An aspartate on a helix, with a histidine one turn away and a phenylalanine on the adjoining loop, marks this site on a DUF3781 domain-containing protein from Loigolactobacillus backii. The binder is a nanobody, numbered sequentially rather than by an antibody scheme. Every structure and binding effect here is a prediction, and nothing has been measured.

Target: MLTQVTELGHCKGSEIKEYLQKKLSHISSLNSLKHEITNSVCYTLLVYNRINKKLKKAFTNHQIEDLVKACINDADSILKKGKNYYVNCSNPGISLTINANNYRVITANNLC

Starting nanobody: QVQLQESGGGLVQAGGSLRLSCAAAGRTLSRYAMGWFRQAPGKEREFVGTMRRFDGSTYYADSVKGRFIISRDNAKNTVYLQMNSLKPEDTAVYYCAAGAFSPTTAEWYAYWGQGTQVTVSS

Predicted structure:
Amino acid sequence: MLTQVTELGHCKGSEIKEYLQKKLSHISSLNSLKHEITNSVCYTLLVYNRINKKLKKAFTNHQIEDLVKACINDADSILKKGKNYYVNCSNPGISLTINANNYRVITANNLC
Amino acid sequence: QVQLQESGGGLVQAGGSLRLSCAAAGRTLSRYAMGWFRQAPGKEREFVGTMRRFDGSTYYADSVKGRFIISRDNAKNTVYLQMNSLKPEDTAVYYCAAGAFSPTTAEWYAYWGQGTQVTVSS
Repeated sequence: MLTQVTELGHCKGSEIKEYLQKKLSHISSLNSLKHEITNSVCYTLLVYNRINKKLKKAFTNHQIEDLVKACINDADSILKKGKNYYVNCSNPGISLTINANNYRVITANNLC
Repeated sequence: QVQLQESGGGLVQAGGSLRLSCAAAGRTLSRYAMGWFRQAPGKEREFVGTMRRFDGSTYYADSVKGRFIISRDNAKNTVYLQMNSLKPEDTAVYYCAAGAFSPTTAEWYAYWGQGTQVTVSS
């Protein structure tokens, strides 16, 4: 969710339009990336146990896959850094690491 | 962001059937996993069943499996709990709940209805 308040009171009309177009483009790009990752994510057999261990939960494999999809679809940000996407979802406070080339879920961590 | 309201509770004889409704306002139910929970007097709230967010498949507690059926009507933005072969031990306040995904513990469901009473007499 974009929560940053920006100061538009001093901008000329063209600067305000450009600012709003950049905001809309970013939101559209994030939604497009969510769709791409959601349709492509995959899981190795070991990642289910790793995610449960990291989150200190006892979810079934199916519940883990649903959690991963929920975090991607509800993500506040998705950053590509090096070989990975880092998906940050403030509610429920989880970060996913996903390989950006083959979409393998690598791990999940509590954000706090 | 979504408001849930249960209805359809009441008094029913053992062996009977009852259908609960959970109507949603504010957001479409397809954006949520939809869970049903119940709480009998003096007991902790217990998971009944859930409909998964992304594929609509259902999962039930062992105590109700084969007797209860969750379904959804997208046109009415309503999820249902069909309760068949009711037993006195099914007597409880029934709650619908909405969350991002569908675990069996209440902490993962963010939105709740007010509850509806079901009483099964022998």

In the binder's CDR2, Arg52 forms a salt bridge with target Asp66 and both packs against and hydrogen-bonds to target His62. Arg53 pairs with target Asp74, and Phe54 rests on target Lys69, Ala70 and Asn73. In CDR3, Phe101 covers target Phe59, Asp66 and Leu67, while Pro103 also meets target Phe59. Glu107 pairs with target Lys57, and Trp108 lies against target Lys57, Phe59 and Pro92. All mutations are in the binder, and this design is the first running best.

Round 1 makes Arg52 to Asn, Phe54 to Trp, Glu107 to Gln and Trp108 to Leu, and predicted binding is much weaker. No reliable pose emerges. The mutations remove the charges pairing with target Asp66 and Lys57 and resize two aromatic contacts, so the blame cannot be assigned.

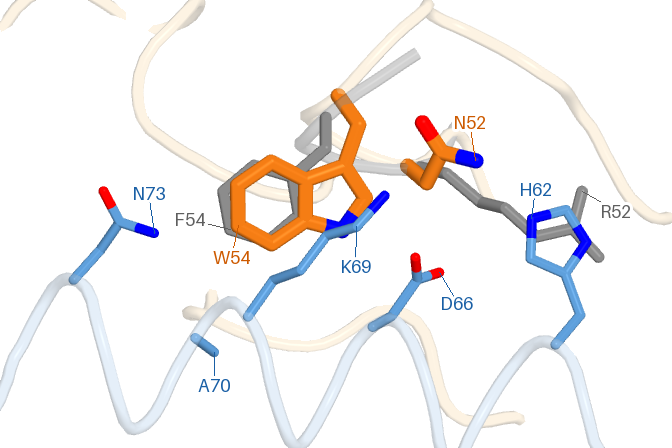
Phe54 to Trp and Arg52 to Asn, overlaid on the earlier pose near target His62, Asp66 and Lys69, with old side chains gray, new ones orange and target residues blue. Only one of the repeated predictions is pictured each time, with dashes for its possible hydrogen bonds; some don't hold up in repeat predictions, and the text doesn't count them.

Round 2, Phe101 to Gly with Pro103 to Asp, is predicted to be strongly deleterious. The model cannot place the binder with confidence. Glycine gives up the ring covering target Phe59 and Leu67, and aspartate brings charge toward that greasy patch, so either could be costly.

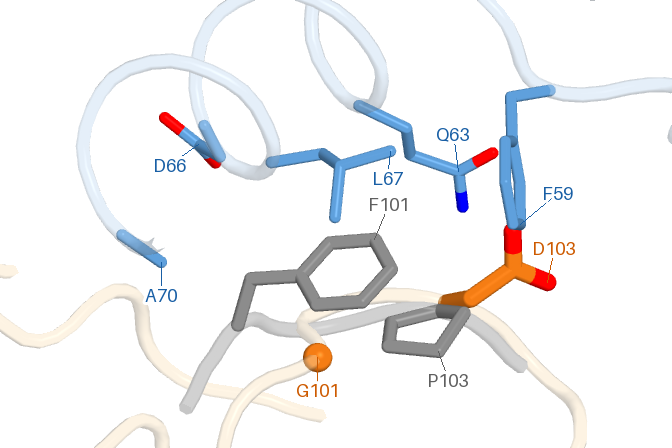
Phe101 to Gly and Pro103 to Asp, overlaid on the earlier pose near target Phe59, Asp66 and Leu67.

With Arg53 to Ile and Phe54 to Glu in round 3, predicted binding is sharply reduced. The pose is again uncertain. Isoleucine cannot pair with target Asp74, and glutamate probably suits the small, nonpolar target Ala70 less well than a ring does.

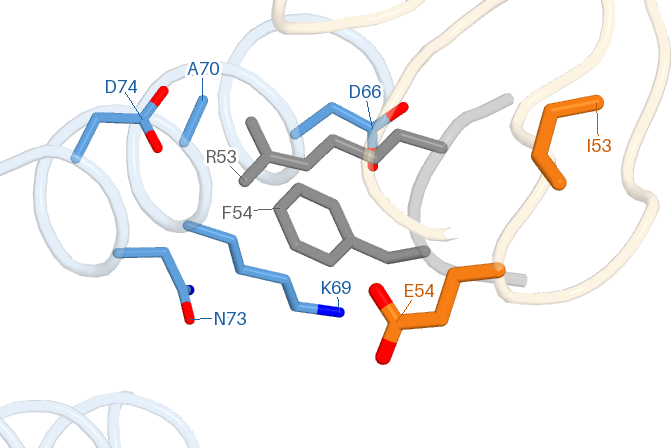
Arg53 to Ile and Phe54 to Glu, overlaid on the earlier pose near target Lys69, Ala70 and Asp74.

Round 4 pairs Arg52 to Ser with Ser57 to Ile, and the modelled interface improves. Ser52 hydrogen-bonds to target Asp66 in place of the salt bridge, while Ile57 packs on target His62, where serine had no steady contact. Binder Phe54 now reaches target Asp66, and binder Asp55 hydrogen-bonds to target His62, despite coming close to the like charge of Asp66. Removing the long arginine may let CDR2 settle closer. This becomes the running best.

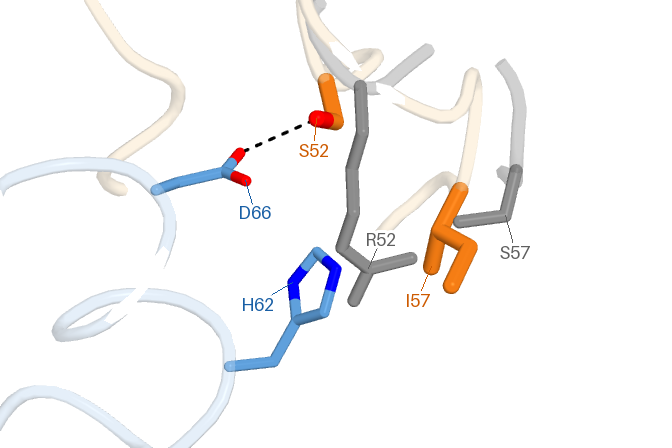
Arg52 to Ser and Ser57 to Ile beside target His62 and Asp66.

Round 5 tries Arg53 to Trp and Phe54 to Ile, which is predicted to be very damaging. No dependable pose remains. The charge facing target Asp74 and the flat ring over target Lys69 and Ala70 again go together, and hydrophobic replacements apparently cannot make up for them.

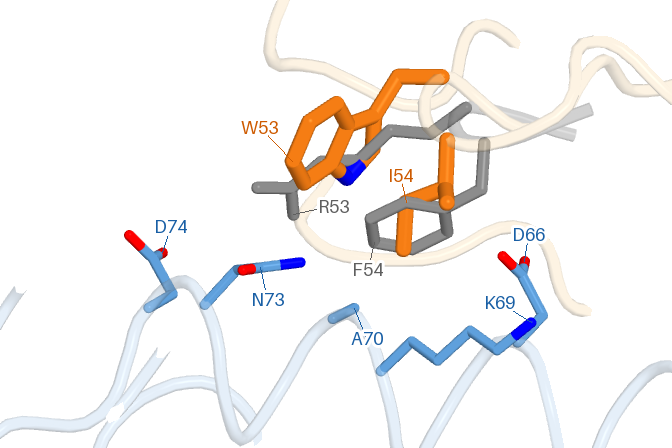
Arg53 to Trp and Phe54 to Ile with target Lys69, Ala70 and Asp74.

In round 6, Phe54 to Leu, Tyr59 to Gln, Phe101 to Met and Ser102 to Asn make predicted binding far weaker. In the running best, binder Tyr59 packs on and hydrogen-bonds to target His62, and Ser102 hydrogen-bonds to target Asp66. Losing three rings at once may explain why the variant finds no convincing pose.

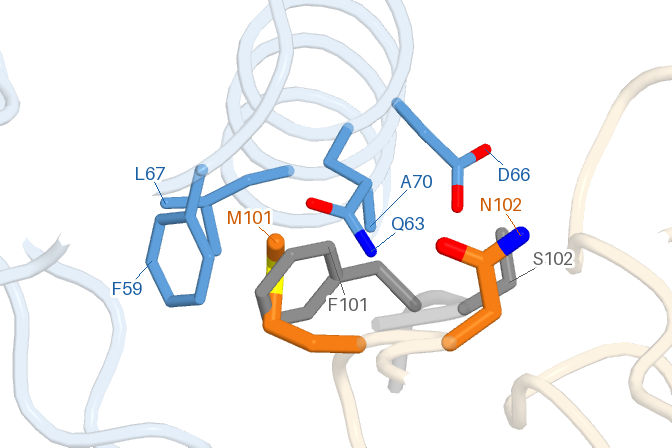
Phe101 to Met and Ser102 to Asn with target Phe59, Asp66 and Leu67.

Round 7 combines Tyr59 to Leu, Phe101 to Leu, Ser102 to Arg and Thr104 to Gly, and the modelled interface deteriorates badly. Its pose is unresolved. Leucine cannot hydrogen-bond to target His62, and arginine may be too bulky for serine's place beside target Asp66, despite its complementary charge. Thr104 only grazes target Gln63 to begin with.

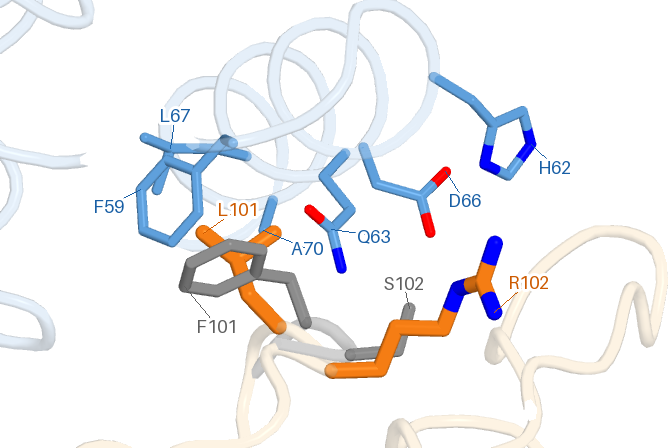
Phe101 to Leu and Ser102 to Arg, overlaid on the earlier pose near target Phe59, Asp66 and Leu67.

For round 8, Tyr59 to Ile and Trp108 to Arg, predicted binding is reduced. Ile59 packs on target Gln63, giving up tyrosine's hold on target His62. Arg108 hydrogen-bonds to the backbone of target Pro92, but loses tryptophan's packing on target Lys57, Phe59, Pro92 and Ile94 and puts positive charge near that lysine. The new contacts seem a poor trade for two aromatic surfaces.

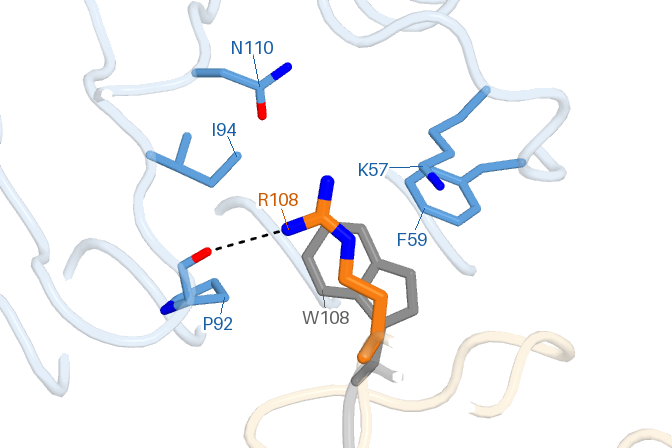
Trp108 to Arg among target Lys57, Phe59, Pro92 and Ile94.

Round 9 brings Ser52 to Met, Phe54 to Ser, Tyr59 to Ala and Ala100 to Gln, a set predicted to be highly deleterious. The binder has no settled placement. Methionine lacks the hydroxyl that bonds to target Asp66, two packing rings disappear, and glutamine adds bulk where alanine just brushes target Ala70 and Asp74.

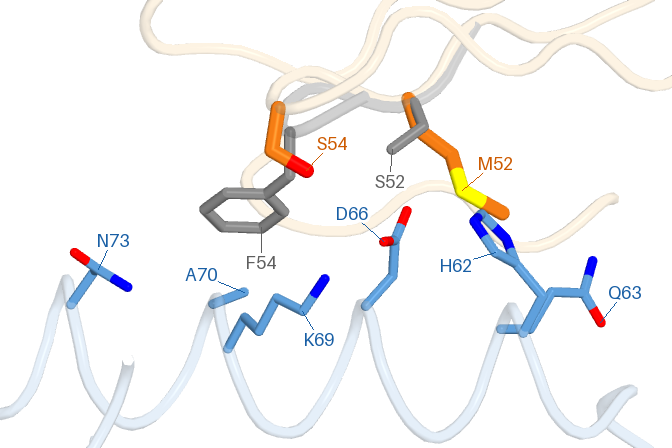
Phe54 to Ser and Ser52 to Met, overlaid on the earlier pose near target His62, Asp66 and Ala70.

After Phe54 to Pro and Asp55 to Asn in round 10, predicted binding is greatly reduced. There is no trustworthy pose. Asparagine should ease repulsion from target Asp66, but any relief is probably outweighed by proline removing the ring over target Lys69 and Ala70 and constraining the loop.

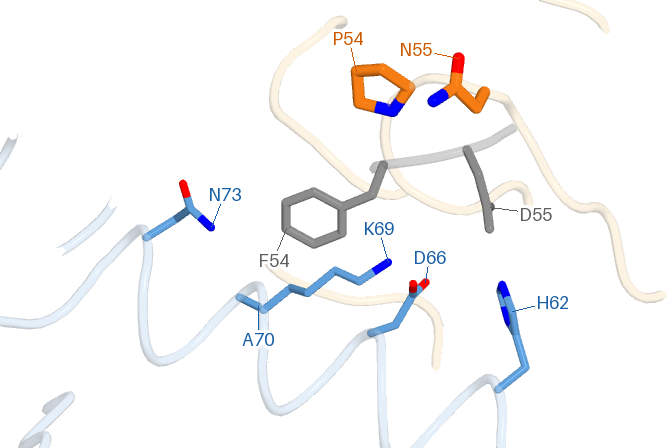
Phe54 to Pro and Asp55 to Asn, overlaid on the earlier pose near target His62, Asp66 and Lys69.

Round 11, Ser52 to Arg with Pro103 to Tyr, is predicted to be severely damaging. Docking becomes uncertain. Arg52 fits in the starting design, so suspicion falls on tyrosine crowding target Phe59, or on arginine competing with binder Ile57 for target His62.

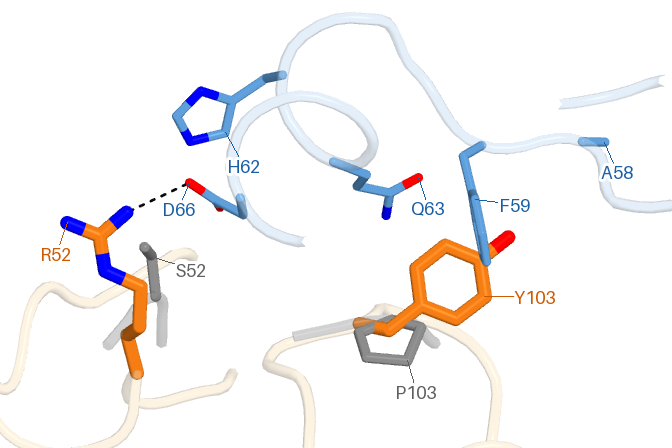
Pro103 to Tyr and Ser52 to Arg with target Phe59, His62 and Asp66.

Round 12 makes Ser30 to Asn, Ser52 to Arg, Gly56 to Asp and Ile57 to Gly, and predicted binding is weaker. Arg52 regains its contacts with target Asp66 and His62, and binder Phe101 picks up target Gln63. However, Gly57 cannot pack on the histidine, Asp55 loses its hydrogen bond to it, and Phe54 leaves target Asp66. Positions 30 and 56 make no steady contact either way. This largely reverses round 4, suggesting that the salt bridge is worth less than the arrangement replacing it.

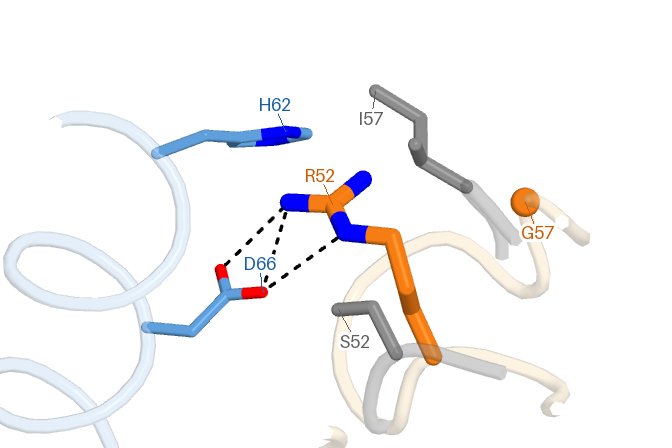
Ser52 to Arg and Ile57 to Gly beside target His62 and Asp66.

With Tyr59 to Leu, Phe101 to Ile, Ser102 to Asp and Trp108 to Phe in round 13, the modelled interface deteriorates steeply. No clear pose is found. Aspartate would probably repel target Asp66, while the other mutations shrink the side chains covering target His62 and Phe59.

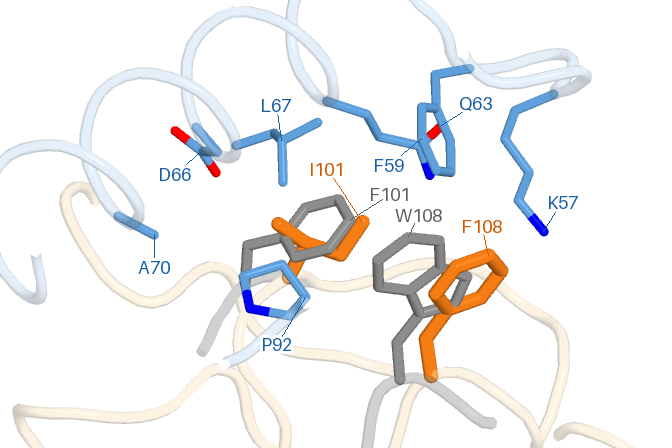
Phe101 to Ile and Trp108 to Phe with target Lys57, Phe59, Leu67 and Pro92.

Round 14 introduces Leu29 to Ile, Gly99 to Ala, Pro103 to Thr and Ala106 to Thr, together predicted to be beneficial. Thr103 only skims target Phe59 and Gln63, and the other three positions have no steady contact before or after. Binder Ser102 gains a backbone hydrogen bond to target Asp66, while Phe54 loses its packing there. A subtle change in CDR3 shape could be responsible, though no single mutation can be credited. All four join the running best.

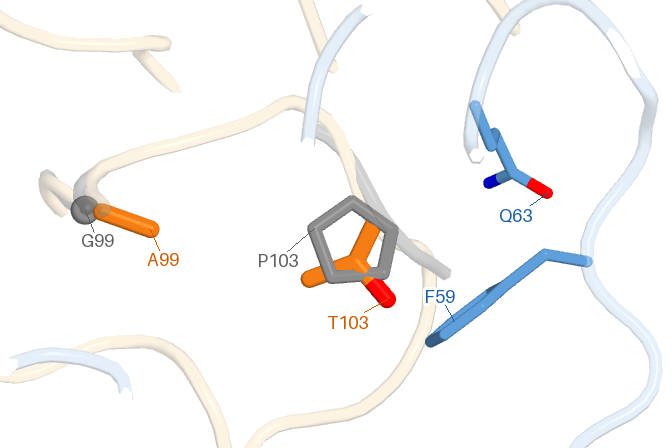
Pro103 to Thr and Gly99 to Ala, with target Phe59 and Gln63.

In round 15, Thr104 to Asp and Ala110 to Lys leave predicted binding improved. Asp104 grazes target Gln63 just as threonine does, Lys110 makes a new glancing contact with target Asn91, and binder Trp108 loses target Ile94. These contacts do not explain the gain. Both mutations are carried forward.

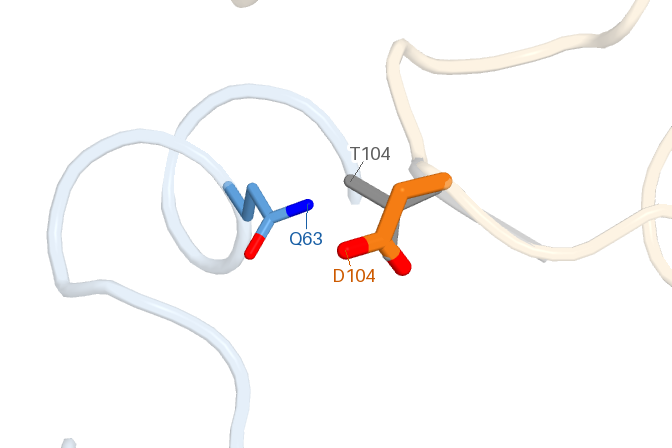
Thr104 to Asp beside target Gln63.

Round 16 applies Phe101 to Leu, Ser102 to Gly, Asp104 to Ser and Glu107 to Arg, and predicted binding is much weaker. Leu101 keeps most of the ring's contacts, exchanging target Pro92 for Gln63. Gly102 bonds through its backbone to target Gln63 but gives up both hydrogen bonds to target Asp66, and Ser104 has no steady contact. Binder Phe54 shifts from target Asn73 toward Asp66. Arg107 turns the salt bridge with target Lys57 into a like-charge encounter, which, along with the lost hydrogen bonds, is the likeliest cost.

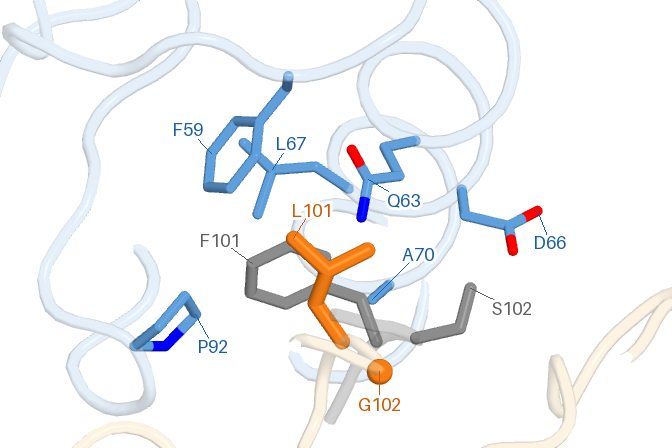
Phe101 to Leu and Ser102 to Gly with target Phe59, Gln63, Asp66 and Pro92.

The overall best is the round 15 design, which carries the mutations of rounds 4, 14 and 15. Its modelled interface is confident, and its predicted binding is far stronger than that of the start.

Final nanobody: QVQLQESGGGLVQAGGSLRLSCAAAGRTISRYAMGWFRQAPGKEREFVGTMSRFDGITYYADSVKGRFIISRDNAKNTVYLQMNSLKPEDTAVYYCAAAAFSTDTTEWYKYWGQGTQVTVSS

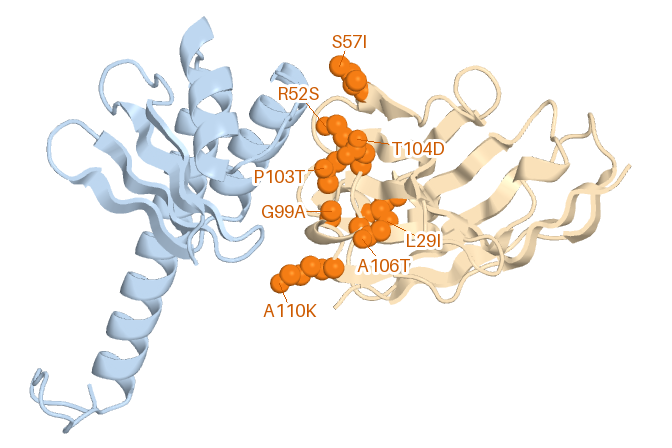
The whole final complex, with the target pale blue, the binder pale orange and side chains that differ from the start as orange spheres.

For this target, the predictions favor small hydrogen-bond donors at binder positions 52 and 102 facing target Asp66, with Ile57, Tyr59 and Asp55 gathered around target His62. They favor aromatic cover from binder Phe54 over target Lys69 and Ala70, and from Phe101 and Trp108 around target Phe59 and Pro92. At the edges, they favor a positive side chain at 53 for target Asp74 and a negative one at 107 for target Lys57. They argue against removing those rings, putting positive charge near target Lys57, or placing bulky or acidic residues at 102 and 103. Every round changes several residues, so these preferences are inferred from combinations.